Side-chain edits in a nanobody against a bacterial cupin

The target was a bacterial cupin type-2 domain-containing protein: MVIDWSKLPAVPGMRPGSVRRGICADQISAVQIEVAADAEFDGKTHWHEHEQILVVVSGFCKIVIDGQTMTARQGDLVFFPSKSRHAVIGTGPEGCVYYELFAPARPDQLPGWVGSSPLRFD

The starting binder was a nanobody (VHH): QVQLVESGGALVQPGGSLRLSCAASGRIEKIDDVRWYRQAPGKEREWVAYIEMDDGETLYEDSVKGRFTISRDDARNTVYLQMNSLKPEDTAVYYCAALIEVRGEFRRYWGQGTQVTVSS

Modelled complex:
């Protein structure tokens, strides 16, 4: 099936000025994150056991992984190892859009989740 | 504490030039990028110029391309905005903003702004 993000419910992302849409299958999940140009970032890293891939769709974003900063640009793929301490810490001046994929799946990112978040903080 | 201080704003005639400075001070582990924004009265704040501190890459908003240049002096922890061929529509308060690492956390810090006025 082809996923049409525009037909999925939008929820607030982790940051003011971001919007998340998601799908979740048995083994893998995916989210689209839209980050406005004026989005606010607190710079706090988190970790989880899930492996994660981030794919930049438009604009660019600034990322920290285990203390190393990088800029991911349109078409770039970023891999987050399990338990890595990471965050998106900024965007380009026009914002960005990216996908994130998780294995195992992250149903907590969908609307209606009432369980605990798998995100951990140091 | 980390502070950003803009300077260099002035009144100039159309066609004139100004150089703005943004000086960073305090306990800074890393400056990741620096941007200039401007805000005219009654308008939303807009970005103007961007510099990536790691590789020196720059970006400009379309209306200032070819007229404005962002640059840096790492020895002084200072970023500049050279503004040439100024027009009345460039009149605004100019702010610098920097993505800065302090104690392992990244945050965007803002200066207080400096007024640029372009008129006869």
């Amino acid at each position: 099936m082809v996923i049409d993000w525009s037909k999925l419910p939008a929820v607030p992302g982790m940051r003011p000025g971001s919007v998340r849409r998601g799908i979740c299958a048995d083994q893998i999940s995916a989210v689209q994150i839209e980050v406005a140009a004026d989005a606010e970032f607190d710079g706090k890293t988190h970790w989880h056991e899930h492996e994660q891939i981030l794919v930049v769709v438009s604009g660019f974003c600034k990322i920290v992984i285990d203390g190393q900063t990088m800029t991911a640009r349109q078409g770039d793929l970023v891999f987050f190892p399990s338990k890595s301490r990471h965050a998106v810490i900024g965007t380009g001046p026009e914002g960005c859009v990216y996908y994130e994929l998780f294995a195992p799946a992250r149903p907590d990112q969908l609307p209606g989740w009432v369980g605990s978040s798998p995100l951990r903080f140091d | 504490q980390v502070q950003l201080v803009e300077s260099g704003g002035a009144l100039v005639q159309p066609g004139g030039s100004l150089r703005l400075s943004c000086a960073a001070s305090g306990r800074i582990e890393k400056i990741d990028d620096v941007r200039w924004y401007r805000q005219a009265p009654g308008k939303e704040r807009e970005w103007v110029a961007y510099i990536e501190m790691d590789d020196g890459e720059t970006l400009y908003e379309d209306s200032v391309k070819g007229r404005f240049t962002i640059s840096r002096d790492d020895a002084r922890n200072t970023v500049y905005l050279q503004m040439n061929s100024l027009k009345p529509e460039d009149t605004a308060v100019y702010y610098c903003a920097a993505l800065i690492e302090v104690r392992g956390e990244f945050r965007r810090y803002w200066g207080q702004g400096t007024q640029v006025t372009v008129s006869s």

The site comprised target strands bearing F60, K62, T69, R73 and I89, together with loops around G43 and P93. It thus combined positive charges with nonpolar surface. Residues are numbered sequentially along each chain, without an antibody numbering scheme. All structures and outcomes here were computed, and binding was never measured. Each step edited the best design so far, called the parent sequence.

Step 1. L59V shortened a CDR2 leucine that rested against target F60 and P93. The calculation was essentially indifferent, and the parent sequence was kept. V59 made no persistent target contact, suggesting that the leucine's packing contributed little.

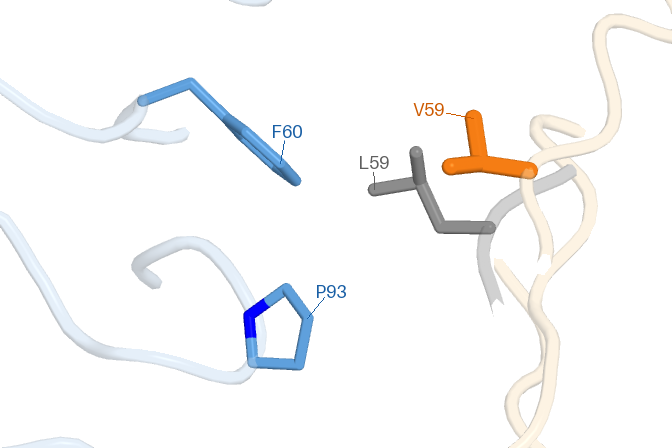
L59V near target F60 and P93, with the old side chain in gray, the new one in orange and target residues in blue. In every panel, a dashed line is a polar contact in that particular model; the text goes by what most predictions agree on, which may be fewer bonds.

Step 2. Y50F removed the hydroxyl from a CDR2 tyrosine that lay against target F60 and P93 and hydrogen-bonded to K62. The edit was disfavored by the calculation and dropped. The binder could not be placed reliably, so the loss of the bond to K62 was only a plausible cause.

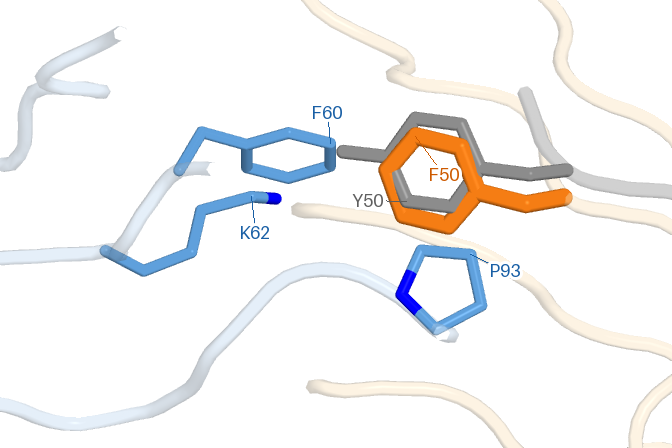
Y50F beside target F60, K62 and P93.

Step 3. L99F put an aromatic ring in place of a CDR3 leucine that touched target I89. The modelled interface was about as good as before, and leucine stayed. F99 reached both I89 and K62 of the target, and binder D33 gained packing against K62, but binder F106 lost its backbone hydrogen bond to target G43. These changes may have cancelled out.

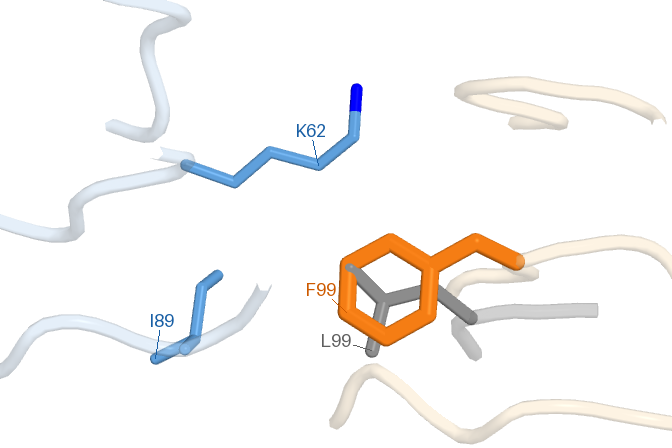
L99F with target K62 and I89.

Step 4. Y50M and F106L together replaced the tyrosine at target F60, K62 and P93 and a CDR3 phenylalanine that contacted target G43, T69 and I89. The pair was predicted to destabilize the complex and was discarded. No dependable binding geometry emerged. Lost aromatic packing or the missing hydroxyl could have been responsible, but the edits were not separated.

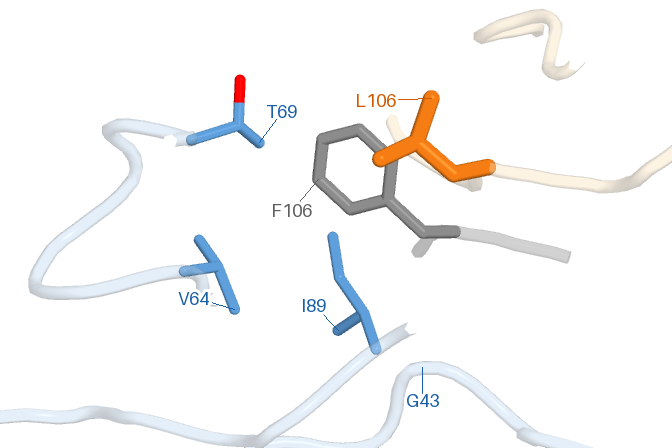
F106L among target G43, V64, T69 and I89.

Step 5. L99V shortened the binder leucine next to target I89. The modelled interface deteriorated, so the parent sequence stood. The binder's placement became uncertain. Valine may have lacked reach, or its branch at the beta carbon, close to the backbone, may have fitted poorly.

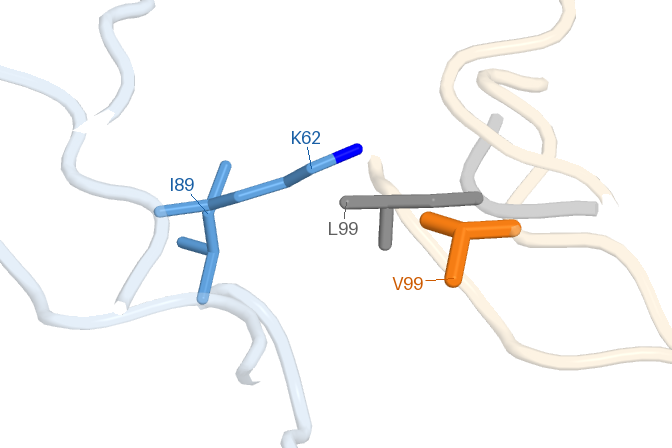
L99V near target K62 and I89.

Step 6. L99I exchanged the same leucine, against target I89, for its isomer. The calculation disfavored the edit, which was dropped, and again gave no reliable arrangement. Since isoleucine matches leucine in size and the larger phenylalanine was tolerated, beta branching seemed a better explanation than volume.

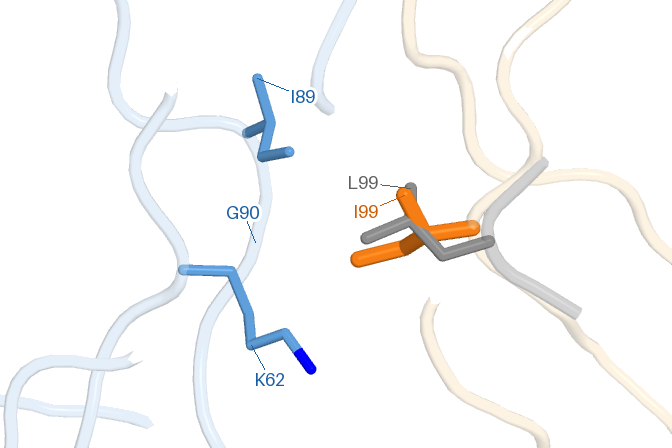
L99I alongside target K62, I89 and G90.

Step 7. E52D shortened a CDR2 glutamate that formed a salt bridge with target K62, while R108Y replaced a CDR3 arginine with no lasting target contact. The pair was predicted to stabilize the complex, and both edits entered the parent sequence. D52 bridged to target K62 and R73 and hydrogen-bonded to T71, and Y108 settled against target G90, although binder F106 lost its backbone bond to G43. The shorter acid probably suited this polar cluster and the ring added packing, but this step could not divide the credit.

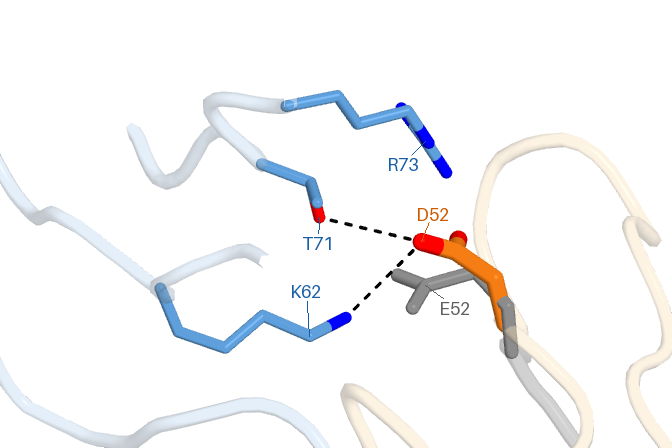
E52D with target K62, T71 and R73.

Step 8. Y50F and L99T altered the binder tyrosine at target F60, K62 and P93 and the leucine that now touched target K62 and I89. The combination was strongly disfavored by the calculation and rejected. No trustworthy geometry was obtained, though the result fitted the earlier penalties for removing the hydroxyl at position 50 and introducing beta branching at 99.

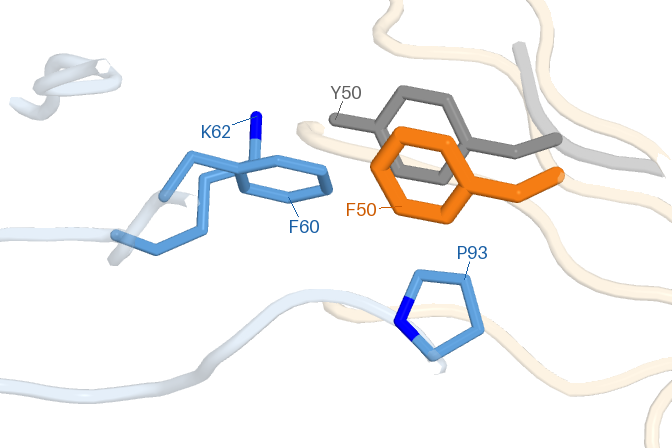
Y50F shown with target F60, K62 and P93.

Step 9. E105R reversed the charge of a CDR3 residue that had no consistent partner on the target. The modelled interface improved, and the edit was carried forward. R105 hydrogen-bonded to the backbone of target D42 and lay along G43 and K44. Its length and hydrogen-bond donors probably let it engage this loop.

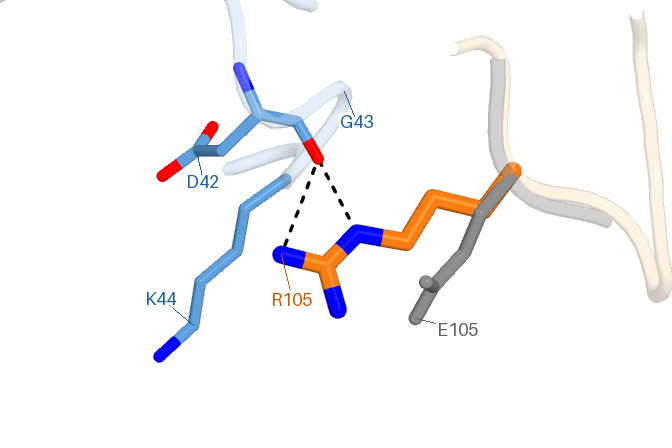
E105R beside target D42, G43 and K44.

Step 10. E57Y replaced a CDR2 glutamate that formed a salt bridge with target R73. Predicted to destabilize the complex, it was set aside. Y57 still touched R73, but binder L59 left target F60, and binder Y108 lost a hydrogen bond it had by then formed with the target T91 backbone. Packing against the arginine apparently did not make up for charge pairing.

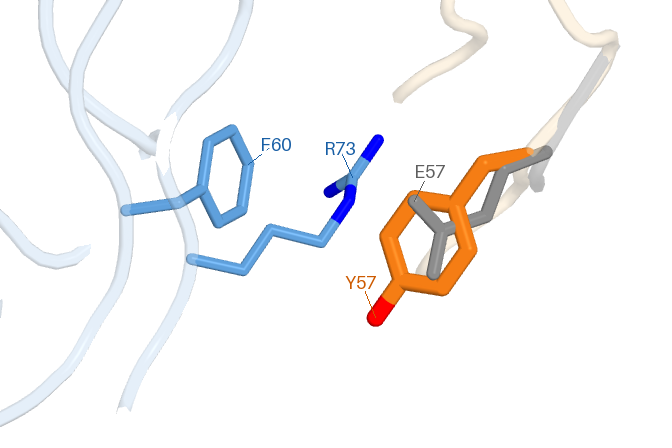
E57Y near target F60 and R73.

Step 11. D52Q neutralized the binder acid that engaged target K62, T71 and R73, and Y108N removed the ring that contacted target F41, G90 and T91. The modelled interface deteriorated sharply, and neither edit was kept. Q52 held only a hydrogen bond to K62, and N108 merely grazed target A39 and F41. Binder K30 lost its hydrogen bond to target T69, binder D55 lost its salt bridge to R73, and binder R35 approached the likewise positive K62. Either edit could have contributed to this wider disruption.

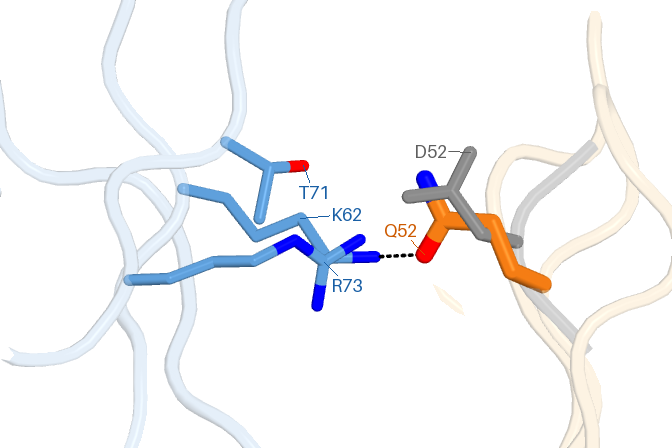
D52Q with target K62, T71 and R73.

Step 12. Y108I changed only the tyrosine, which lay against target F41 and G90 and bonded to the T91 backbone. The calculation strongly disfavored it, and tyrosine was retained. I108 hardly reached F41, while binder K30 lost its bond to target T69 and binder D52 its links to T71 and R73. The tyrosine may therefore have helped seat the whole binder.

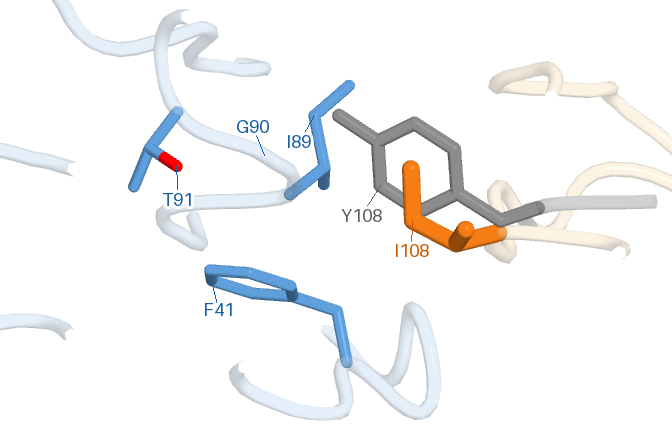
Y108I among target F41, I89, G90 and T91.

Step 13. Y108W placed a larger ring where tyrosine met target F41, G90 and T91. It was predicted to destabilize the complex greatly and was not adopted. The model found no convincing placement. Aromatic character alone seemed insufficient, and tyrosine's dimensions, its hydroxyl or both probably mattered.

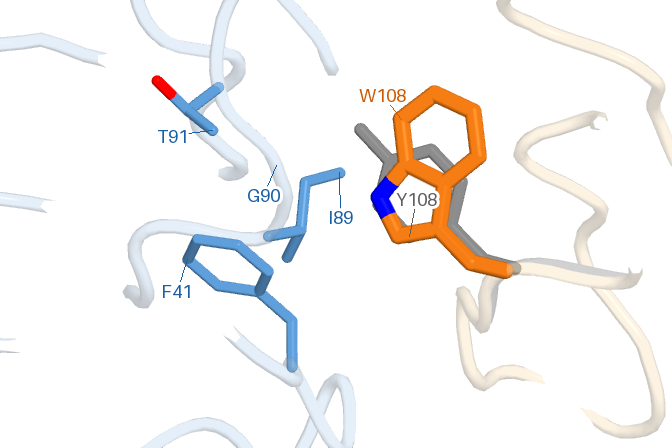
Y108W beside target F41, I89, G90 and T91.

Step 14. D32L exchanged a CDR1 aspartate, salt-bridged to target K62, for a nonpolar residue. The edit was favored by the calculation and joined the parent sequence. L32 rested on target T69 and binder F106 gained contact with target V64, while binder D33 lost its salt bridge to K62. With binder D52 still pairing with that lysine, packing may have been worth more here than additional negative charge.

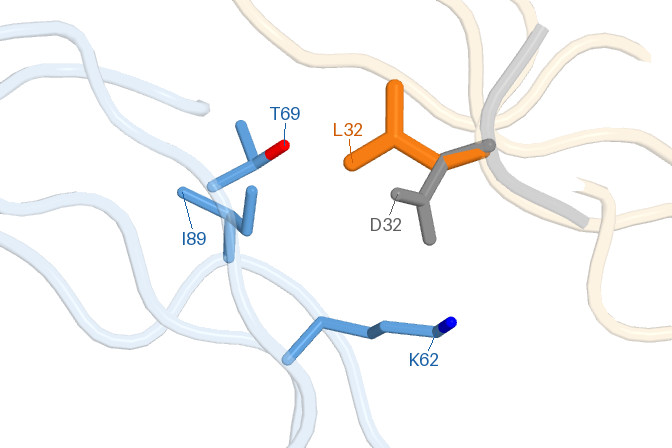
D32L near target K62, T69 and I89.

Step 15. R105E restored glutamate in place of the binder arginine, which bonded to the target D42 backbone and lay against the similarly charged K44. Predicted stability was about unchanged, so the parent sequence kept arginine. E105 had no persistent target contact. Relief of repulsion may have offset the lost contacts, but these did not clearly explain the contrast with step 9, leaving arginine's advantage in doubt.

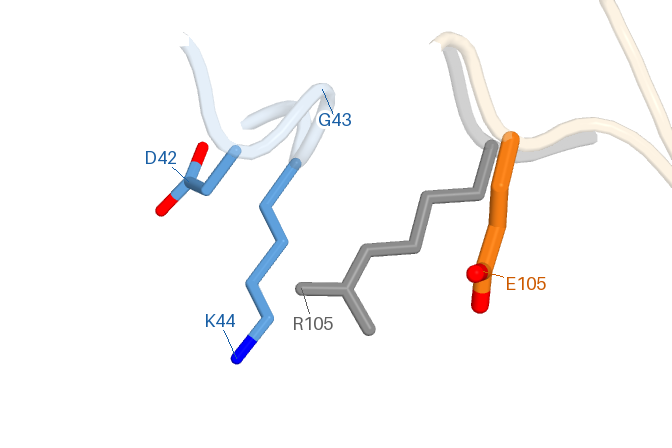
R105E with target D42, G43 and K44.

The best design came from step 14 and carried D32L, E52D, E105R and R108Y. The calculation favored it by a wide margin over the start and placed its interface with confidence.

Its sequence was: QVQLVESGGALVQPGGSLRLSCAASGRIEKILDVRWYRQAPGKEREWVAYIDMDDGETLYEDSVKGRFTISRDDARNTVYLQMNSLKPEDTAVYYCAALIEVRGRFRYYWGQGTQVTVSS

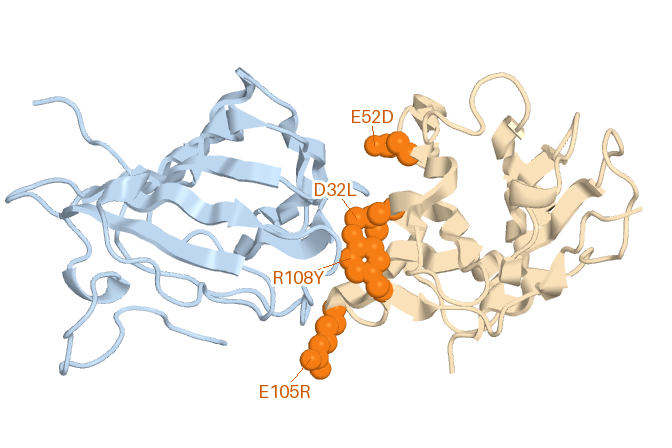
The whole final complex, with the target in pale blue, the binder in pale orange and side chains that differ from the start as orange spheres.

Overall, the predictions favored tyrosines at binder positions 50 and 108, each combining packing with a hydrogen bond: Y50 at target F60, P93 and K62, and Y108 at target F41, G90 and T91. They also favored acids facing target K62 and R73, namely glutamate at 57 and probably aspartate at 52, although position 52 was never edited alone. The target surface formed by V64, T69 and I89 suited the nonpolar binder residues L32, L99 and F106, with phenylalanine tolerated at 99 and the role of F106 not isolated. Binder positions 59 and 105 appeared more permissive. The changes to avoid, by these predictions, were beta branching at 99, loss of the acids facing R73, and replacement of either tyrosine, even by another aromatic residue.